Researcher: The target is the toxin component of a Bacteroidales toxin-antitoxin system.

Target sequence: MLRDKEINKILESSSMIVCGYAFMWMEDGNIRIIGLNNPNHALVIRPNGEVLETNMDDVEVEIVIGYWTRNQKYMKEDS

Starting antibody Fv, with each chain numbered sequentially: VH: QVQLQQSGAELMKPGASVKISCKATGYTSTNYIFAWVKQRPGHGLEWIGEILPGMGIINYNEKFKGKATFTADTSSNTAYMQLSSLTSEDSAVYYCARGDIDDPDEEYWGQGTTLTVSS VL: DIQMTQTTSSLSASLGDRVTISCRASQDVGLGVNWYQQKPDGTVKLLIYYRRRLQSGVPSRFSGSGSGTDYSLTISNLEQEDIATYFCQQLYHEADTFGGGTKLEIK

Predicted starting complex, target first:
């Protein structure tokens, strides 16, 4: 119930979903990434992949930055 | 297991057009990419572009805009590349590759299609 | 477009050797590097994605590394079946540019 409502809110604000992670542009041009299977896990990066904030472990961070790097060209401002 | 089957070799005259097909079988993903790659004899691999039918995206390497045109038939899981206004510089082996956006470990290549353009 | 440069076009090594193939990007490409093997018969296979991740079924003697502009593919304990041409590819910028290739011969 609460988890479903939280997930729907994340999906509505996201620009791209890859491998169970929601990616969204922040107003400052950075990217916020939330794990849909564990929404308490979040990552904030610069567009070049530099980590600004996270509570994900290093293995998860590297995987998610890989998803960002490969798929960022599909997440243009008009998509 | 995903398998990609490309159409057979083509012998063409300058100025003609050719359409190369790439059929995927054994896949279950709906969020996929078909990419096209050129390899001239004695040269490396050259990325032509990609089509993502589920997202309505087509990206061309700027070098191939006007030369290559991508289409896809989702009902037959087949991608097509048309090459127009053929010259001898278009003589090459052309590969298709299919990837899965939601599984980067799932990338497979076709066997290649040889195109020879001769006067 | 980002240029990917493999300055070594061909390389000879003995069976059992450790071989490193280099690739330089014209700008920082982060994790956006794949490595491919092309066998002499023309068959192309993905070996490494996201700089260091092995594709399923690829022997563990293959590894990838690097950061910024400098990337490497390493083959430990070289085997006869490793005769091939190896290509790097960047996937950071829209044109997924390949390096020129490094042909590996055993001897």
């Amino acid at each position: 119930m609460l988890r479903d409502k939280e997930i729907n809110k994340i999906l509505e604000s996201s620009s791209m979903i890859v491998c169970g992670y929601a990616f969204m542009w922040m107003e400052d041009g950075n990217i916020r990434i939330i794990g849909l299977n564990n929404p308490n896990h979040a990552l904030v990066i610069r567009p070049n992949g530099e980590v600004l904030e996270t509570n994900m472990d290093d293995v998860e961070v590297e995987i998610v930055i890989g998803y960002w790097t490969r798929n960022q060209k599909y997440m243009k401002e008009d998509s | 297991q995903v398998q990609l089957q490309q159409s057979g070799a083509e012998l063409m005259k300058p100025g003609a057009s050719v359409k190369i097909s790439c059929k995927a079988t054994g896949y279950t993903s709906t969020n996929y990419i078909f990419a096209w790659v050129k390899q001239r004899p004695g040269h490396g691999l050259e990325w032509i572009g990609e089509i993502l039918p589920g997202m309505g995206i087509i990206n061309y390497n700027e070098k191939f805009k006007g030369k290559a045109t991508f289409t896809a038939d989702t009902s037959s899981n087949t991608a097509y590349m048309q090459l127009s206004s053929l010259t001898s510089e278009d003589s090459a082996v052309y590969y298709c590759a299919r990837g899965d956006i939601d599984d980067p470990d799932e990338e497979y290549w076709g066997q290649g299609t040889t195109l020879t353009v001769s006067s | 477009d980002i240029q990917m440069t493999q300055t070594t076009s061909s390389l000879s090594a003995s069976l059992g050797d450790r071989v490193t193939i280099s690739c330089r990007a014209s700008q920082d490409v982060g994790l956006g590097v794949n490595w491919y093997q092309q066998k002499p018969d023309g068959t192309v296979k993905l070996l490494i994605y996201y700089r260091r991740r092995l594709q399923s079924g690829v022997p563990s003697r293959f590894s990838g590394s690097g950061s910024g502009t400098d990337y490497s593919l390493t083959i430990s304990n070289l085997e006869q079946e490793d005769i091939a041409t190896y290509f790097c590819q960047q996937l950071y910028h829209e044109a997924d540019t390949f390096g020129g290739g490094t042909k590996l011969e055993i001897k």

Modeller: All structures and outcomes here come from a structure prediction model, and no binding has been measured.

Researcher: What happens on changing light glutamate 94 to tryptophan, in CDR-L3?

Modeller: Predicted affinity falls relative to the parent, the best design so far. Light Glu94 hydrogen-bonds to target Lys73 through the backbone, and the variant cannot be placed reliably. Trading an acid for a bulky ring beside a lysine may be unfavorable.

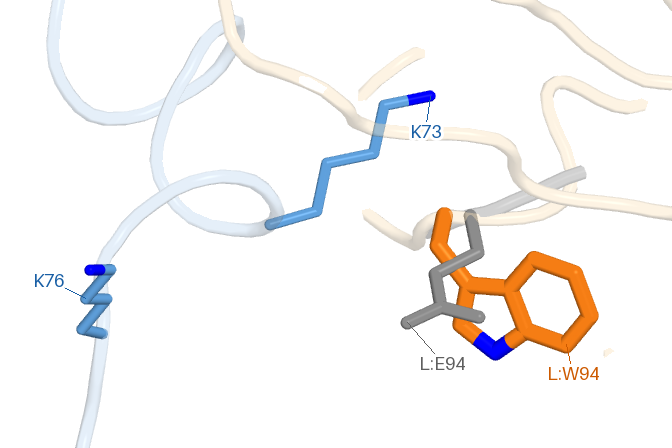
Light glutamate 94 to tryptophan by target Lys73 and Lys76, with the old side chain gray, the new orange and target residues blue. Throughout, dashed lines are the polar contacts of just the one model drawn; a bond that most other predictions lack is treated as absent in the text.

Researcher: And light leucine 31 to glutamine with light arginine 53 to asparagine?

Modeller: That scores far below the parent, with an uncertain pose. In CDR-L1, Leu31 lies against target Glu62, Ile65 and Gly66, while Arg53 in CDR-L2 forms a salt bridge with Glu62. Losing either the hydrophobic surface or the charge could be responsible.

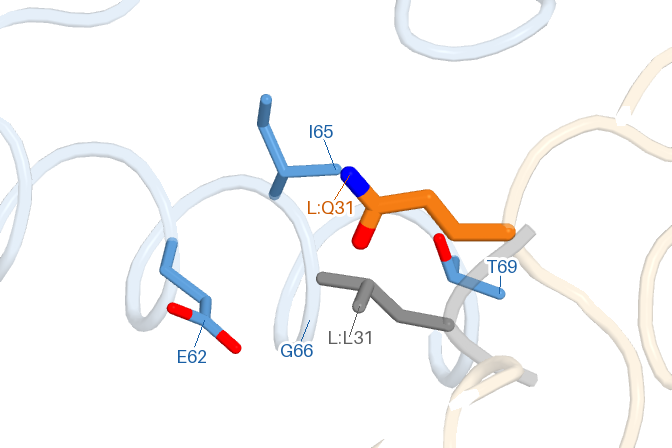
Light leucine 31 to glutamine near target Glu62, Ile65, Gly66 and Thr69.

Researcher: Take heavy aspartate 102 to glutamate, light glycine 32 to alanine and light tyrosine 50 to tryptophan.

Modeller: Predicted affinity falls sharply, and no dependable arrangement emerges. In the parent, heavy Asp102 in CDR-H3 hydrogen-bonds to the backbone of target Cys19. Light Gly32 grazes target Thr69, and light Tyr50 covers Gly66, Tyr67 and Arg70. Each replacement is larger, so crowding is plausible, though I cannot say where.

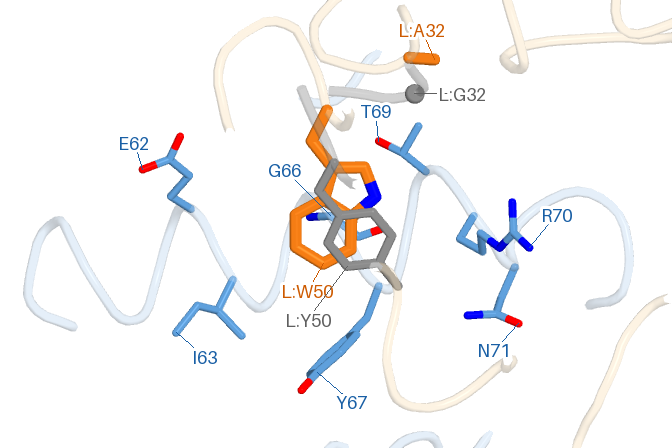
Light tyrosine 50 to tryptophan and glycine 32 to alanine beside target Gly66, Tyr67, Thr69 and Arg70.

Researcher: What about heavy leucine 52 to isoleucine, in CDR-H2?

Modeller: It scores far below the parent. Heavy Leu52 rests against target Tyr74, and with isoleucine the placement becomes uncertain. The two are equally large and both hydrophobic, so shape probably matters: isoleucine branches closer to the backbone.

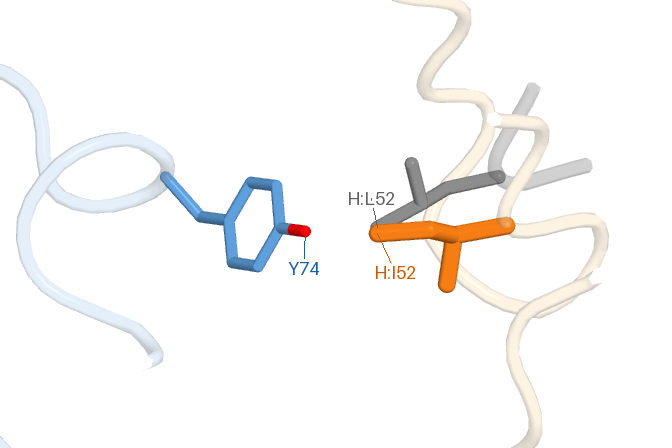
Heavy leucine 52 to isoleucine beside target Tyr74.

Researcher: How about light tyrosine 50 to phenylalanine, leucine 91 to glutamine and aspartate 96 to histidine?

Modeller: Predicted affinity is about unchanged, and the parent stays. Light Phe50 keeps target Gly66 and Tyr67 but loses Arg70. In CDR-L3, Gln91 still touches Arg70 and adds a backbone hydrogen bond with target Lys73. His96 replaces salt bridges to both with a hydrogen bond and packing against Lys73.

Elsewhere, light Tyr92 gains a backbone hydrogen bond with target Gln72. Heavy Ile33 loses touch with target Tyr74, and the salt bridges from heavy Glu50 to Lys73 and light Arg51 to Glu62 disappear. Gains and losses seem to cancel.

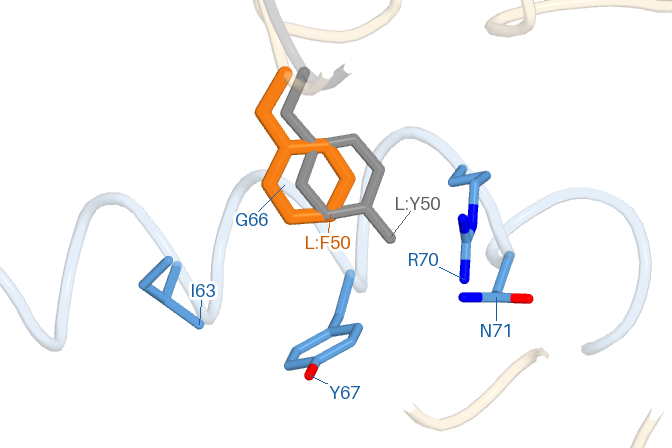
Light tyrosine 50 to phenylalanine near target Gly66, Tyr67 and Arg70.

Researcher: What does light arginine 52 to asparagine do?

Modeller: Predicted affinity drops steeply, leaving no trustworthy pose. This CDR-L2 arginine both leans on target Glu62 and forms a salt bridge with it. Asparagine is short and neutral, so it probably lacks the necessary reach and charge.

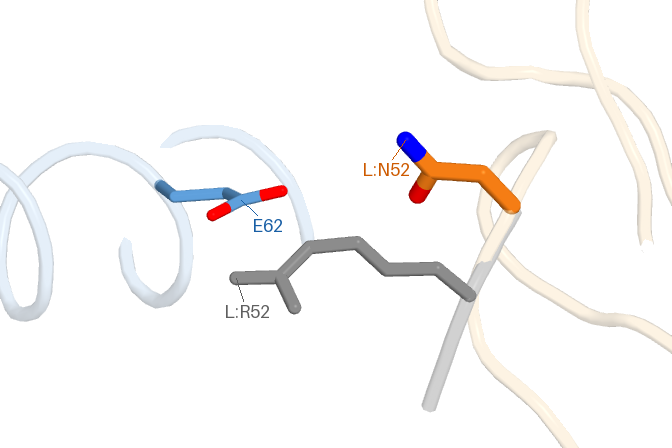
Light arginine 52 to asparagine beside target Glu62.

Researcher: Consider heavy isoleucine 101 to threonine, light tyrosine 50 to lysine and light arginine 52 to threonine.

Modeller: The variant lands far below the parent and cannot be positioned with confidence. Heavy Ile101 in CDR-H3 normally meets target Val18, a hydrophobic pairing less suited to threonine. Lysine puts a positive charge near target Arg70. Removing light Arg52 was already costly alone, so the other mutations cannot be judged.

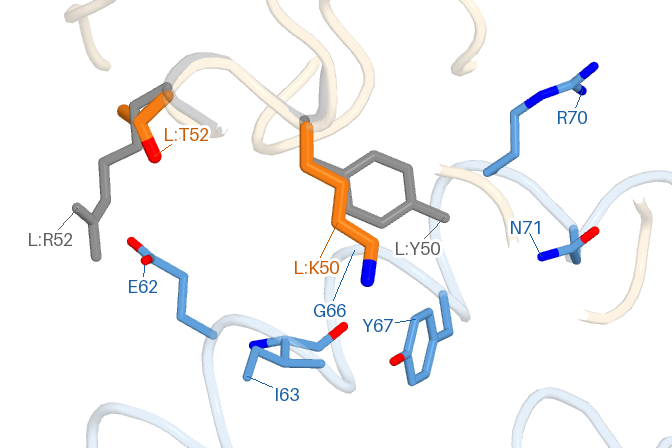
Light tyrosine 50 to lysine and arginine 52 to threonine, laid onto the parent's pose near target Glu62, Tyr67 and Arg70.

Researcher: And heavy glutamate 50 to isoleucine, light tyrosine 50 to asparagine and light leucine 91 to aspartate?

Modeller: Predicted affinity falls a long way, with the pose unresolved. Heavy Glu50 in CDR-H2 forms a salt bridge with target Lys73 and a hydrogen bond with Tyr74, and an isoleucine side chain can make neither. The light mutations remove a ring and a hydrophobic side chain from around target Arg70. Any of these could contribute.

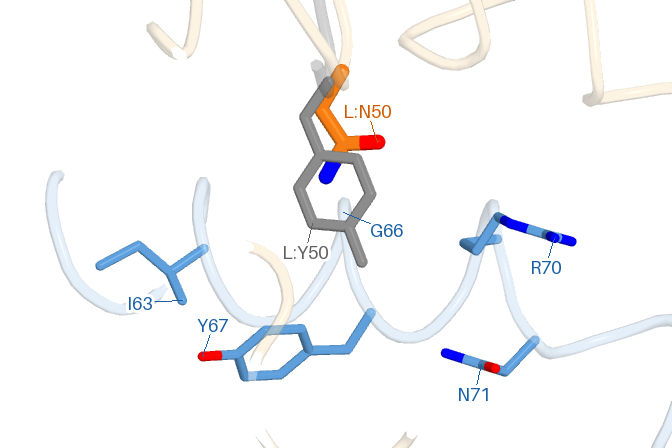
Light tyrosine 50 to asparagine, laid onto the parent's pose near target Gly66, Tyr67 and Arg70.

Researcher: What of heavy methionine 55 to isoleucine, light arginine 52 to serine and light leucine 91 to phenylalanine?

Modeller: Together they score far below the parent, without a reliable pose. Heavy Met55 in CDR-H2 only brushes target Tyr74, and light Leu91 sits against Arg70. Losing light Arg52's salt bridge to target Glu62 could suffice, so we learn little about the others.

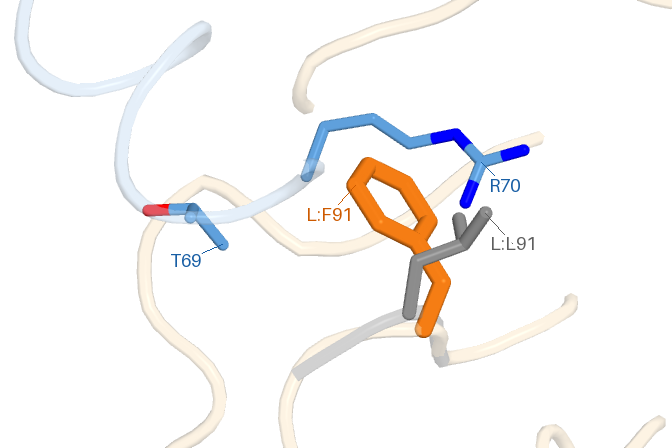
Light leucine 91 to phenylalanine near target Thr69 and Arg70.

Researcher: What happens with light leucine 31 to valine?

Modeller: Predicted affinity rises, and this becomes the parent. Leucine touched target Glu62, Ile65 and Gly66, whereas valine keeps only the hydrophobic Ile65. Heavy Glu50 also gains a salt bridge with target Arg70. The smaller side chain may let the antibody settle more comfortably against the helix.

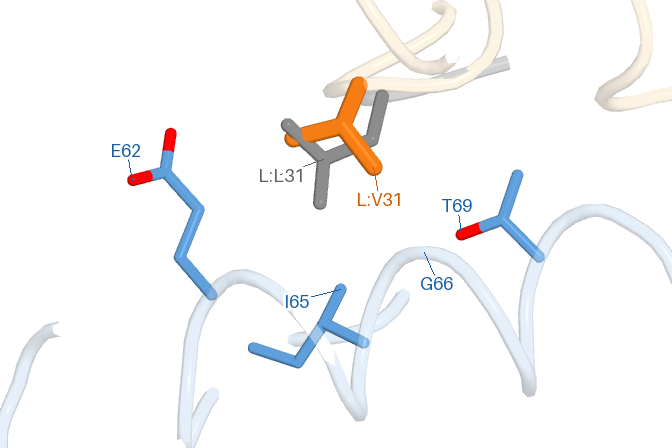
Light leucine 31 to valine near target Glu62, Ile65, Gly66 and Thr69.

Researcher: How do heavy isoleucine 57 to tyrosine, heavy asparagine 59 to tyrosine and light arginine 51 to asparagine fare?

Modeller: They score below the new parent. In CDR-H2, Tyr57 contacts target Tyr74 as isoleucine did. Heavy Asn59 skimmed target Lys73 and Tyr74, but its replacement finds no lasting partner. Light Asn51 gives up the salt bridge to target Glu62, a plausible cause that is not isolated here.

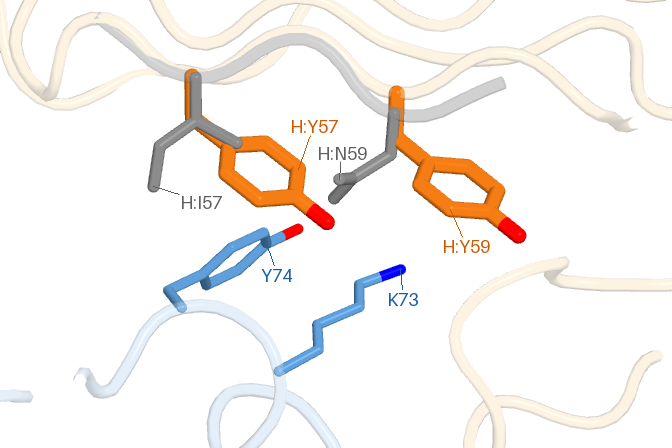
Heavy isoleucine 57 and asparagine 59 to tyrosine near target Lys73 and Tyr74.

Researcher: Take heavy proline 104 to tyrosine, light arginine 53 to asparagine and light aspartate 96 to lysine.

Modeller: There is a large fall in predicted affinity, and the placement is doubtful. In the parent, heavy Pro104 in CDR-H3 meets target Tyr67, and light Arg53 pairs with Glu62 while touching Ile63. Light Asp96 bridges to target Arg70 and Lys73, which would probably repel a lysine. The effects cannot be separated.

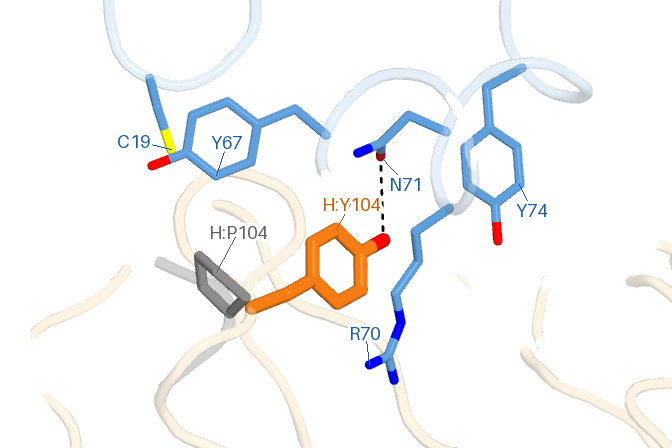
Heavy proline 104 to tyrosine near target Cys19, Tyr67, Arg70, Asn71 and Tyr74.

Researcher: And light aspartate 96 to glutamate?

Modeller: It scores level with the parent and is not kept. The longer acid preserves the salt bridges to target Arg70 and Lys73, although light Glu94 loses its backbone hydrogen bond with Lys73. Either length seems to fit.

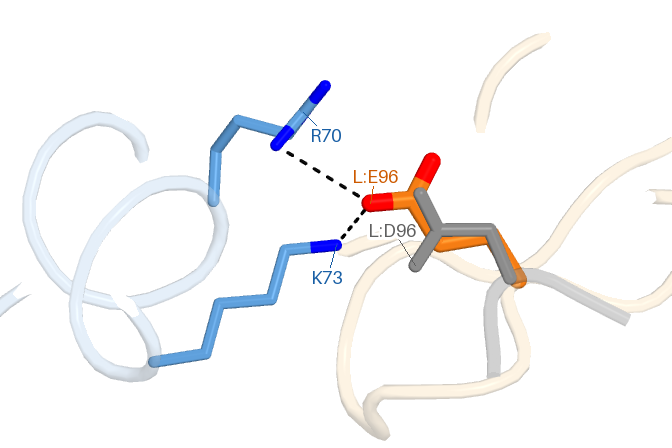
Light aspartate 96 to glutamate beside target Arg70 and Lys73.

Researcher: What about light glycine 32 to serine, leucine 91 to phenylalanine and tyrosine 92 to phenylalanine?

Modeller: Predicted affinity falls heavily, and no convincing pose appears. In the parent, light Gly32 and Tyr92 sit by target Thr69, and Leu91 by Arg70. Serine might crowd the helix, or Tyr92's hydroxyl might matter, but the contacts don't settle it.

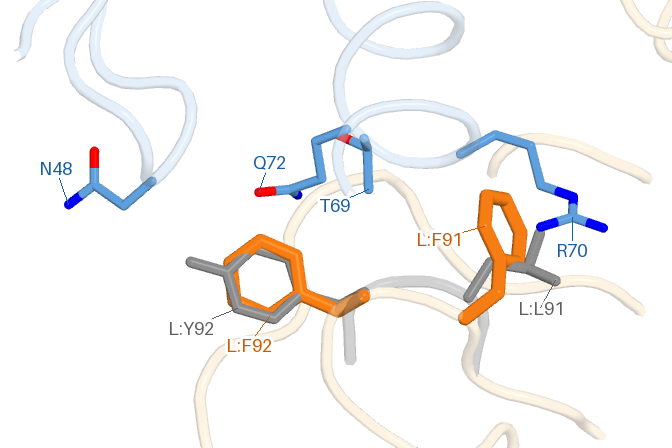
Light leucine 91 and tyrosine 92 to phenylalanine, laid onto the parent's pose near target Thr69, Arg70 and Gln72.

Researcher: And light leucine 91 to phenylalanine with light aspartate 96 to glutamate?

Modeller: This pair scores above the parent, and both mutations carry forward. Light Phe91 reaches target Thr69 as well as Arg70. Glu96 keeps the salt bridges to Arg70 and Lys73, while light Glu94 again loses its backbone hydrogen bond. Since Glu96 alone made no real difference, the ring's broader contact probably supplies the gain. The earlier Phe91 variants may have suffered from their accompanying mutations.

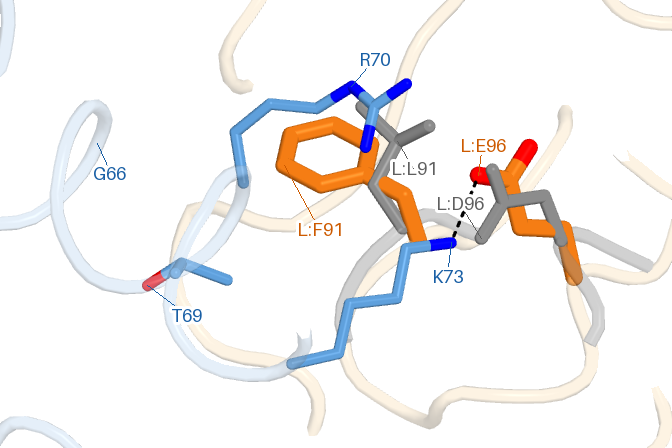
Light aspartate 96 to glutamate and leucine 91 to phenylalanine near target Thr69, Arg70 and Lys73.

Researcher: Consider heavy isoleucine 33 to valine, heavy glycine 99 to arginine and light tyrosine 50 to phenylalanine.

Modeller: Predicted affinity rises, making this the parent. Heavy Val33 in CDR-H1 stays against target Tyr74. Heavy Gly99 in CDR-H3 had no steady partner, but arginine hydrogen-bonds to target Asn71 and Tyr74 and lies along Arg70, despite their like charges. Light Phe50 retains target Gly66, Tyr67 and Arg70 but loses Ile63, and heavy Glu50 loses its bridge to Arg70. The new hydrogen bonds may outweigh those costs, though no mutation can take sole credit.

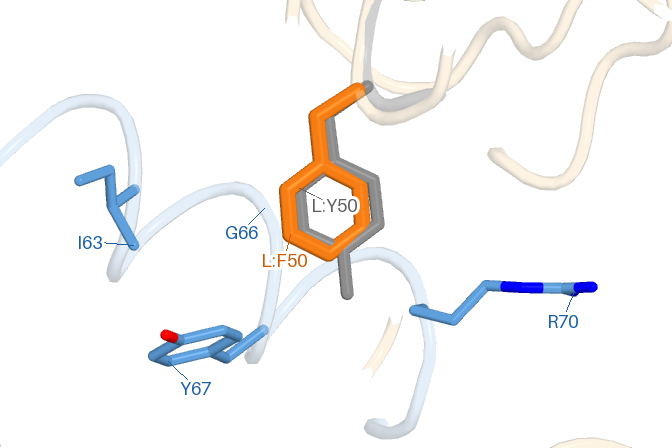
Light tyrosine 50 to phenylalanine near target Ile63, Gly66, Tyr67 and Arg70.

Researcher: What does light glycine 32 to asparagine do?

Modeller: It scores far below the parent. Where glycine hardly met target Thr69, asparagine presses against it and forms a hydrogen bond. Heavy Arg99 gains a hydrogen bond to target Arg70's backbone and light Val31 reaches Glu62, while light Phe50 loses Arg70. These contacts do not explain so large a drop. The loop may need glycine's small size or flexibility, which would also fit the alanine and serine variants.

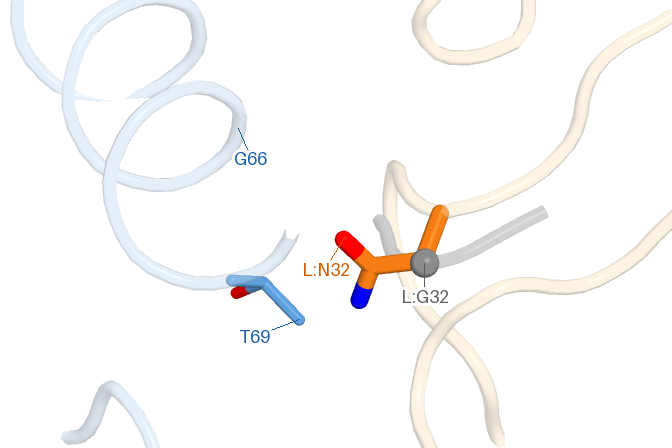
Light glycine 32 to asparagine near target Gly66 and Thr69.

Researcher: And heavy glutamate 50 to tyrosine with light glutamine 89 to leucine?

Modeller: Predicted affinity falls far below the parent's. Heavy Tyr50 touches target Lys73 and Tyr74 but lacks glutamate's salt bridge and hydrogen bond. Light Leu89 in CDR-L3 loses glutamine's faint contact with target Arg70. The pose shifts, and heavy Met55 parts from Tyr74. Losing the acid is a likely cause, though neither mutation is isolated.

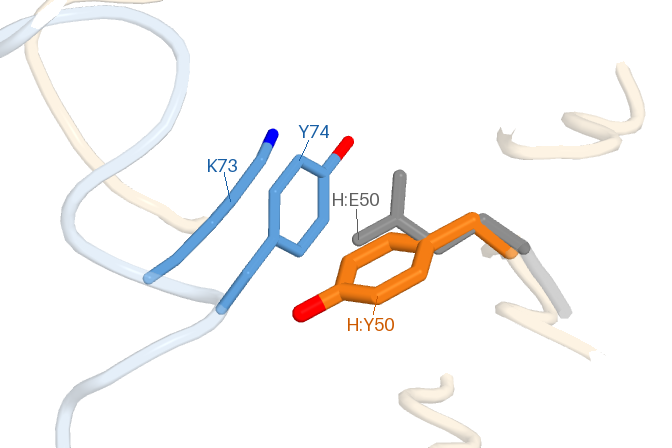
Heavy glutamate 50 to tyrosine beside target Lys73 and Tyr74.

Researcher: Which design is best overall?

Modeller: The one carrying heavy Val33 and Arg99 with light Val31, Phe50, Phe91 and Glu96. Its predicted affinity is far above the starting design's, and its interface is modelled with confidence.

Its sequence is: VH: QVQLQQSGAELMKPGASVKISCKATGYTSTNYVFAWVKQRPGHGLEWIGEILPGMGIINYNEKFKGKATFTADTSSNTAYMQLSSLTSEDSAVYYCARRDIDDPDEEYWGQGTTLTVSS VL: DIQMTQTTSSLSASLGDRVTISCRASQDVGVGVNWYQQKPDGTVKLLIYFRRRLQSGVPSRFSGSGSGTDYSLTISNLEQEDIATYFCQQFYHEAETFGGGTKLEIK

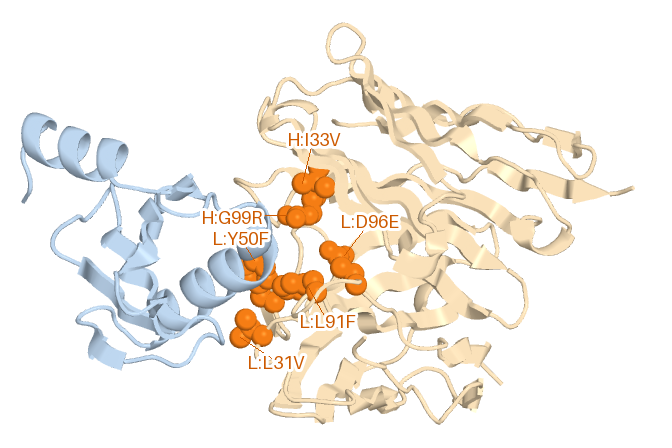
The final complex, with the target pale blue, the binder pale orange and side chains that differ from the start as orange spheres.

Researcher: What does this target want from a binder?

Modeller: The predictions favor matching charges along its helical face. Target Glu62 takes light arginines 51, 52 and 53, with the clearest evidence for Arg52. Target Lys73 pairs with heavy Glu50 and light Glu96, which also bridges to Arg70, although histidine at 96 was tolerated in one combination.

They also favor closely fitted hydrophobic side chains: light Val31 at target Ile65, light Phe50 over Gly66 and Tyr67, and light Phe91 across Thr69 and Arg70. Target Tyr74 is surrounded by heavy Val33, Leu52, Met55 and Ile57, with hydrogen bonds from heavy Glu50 and Arg99. Heavy Ile101, Asp102 and Pro104 meet target Val18, the Cys19 backbone and Tyr67, respectively.

They disfavor removing light Arg52, enlarging light Gly32, or putting isoleucine at heavy 52 or tryptophan at light 94. Replacing heavy Glu50 or light Arg53 also looks risky, though those changes appeared only in combinations.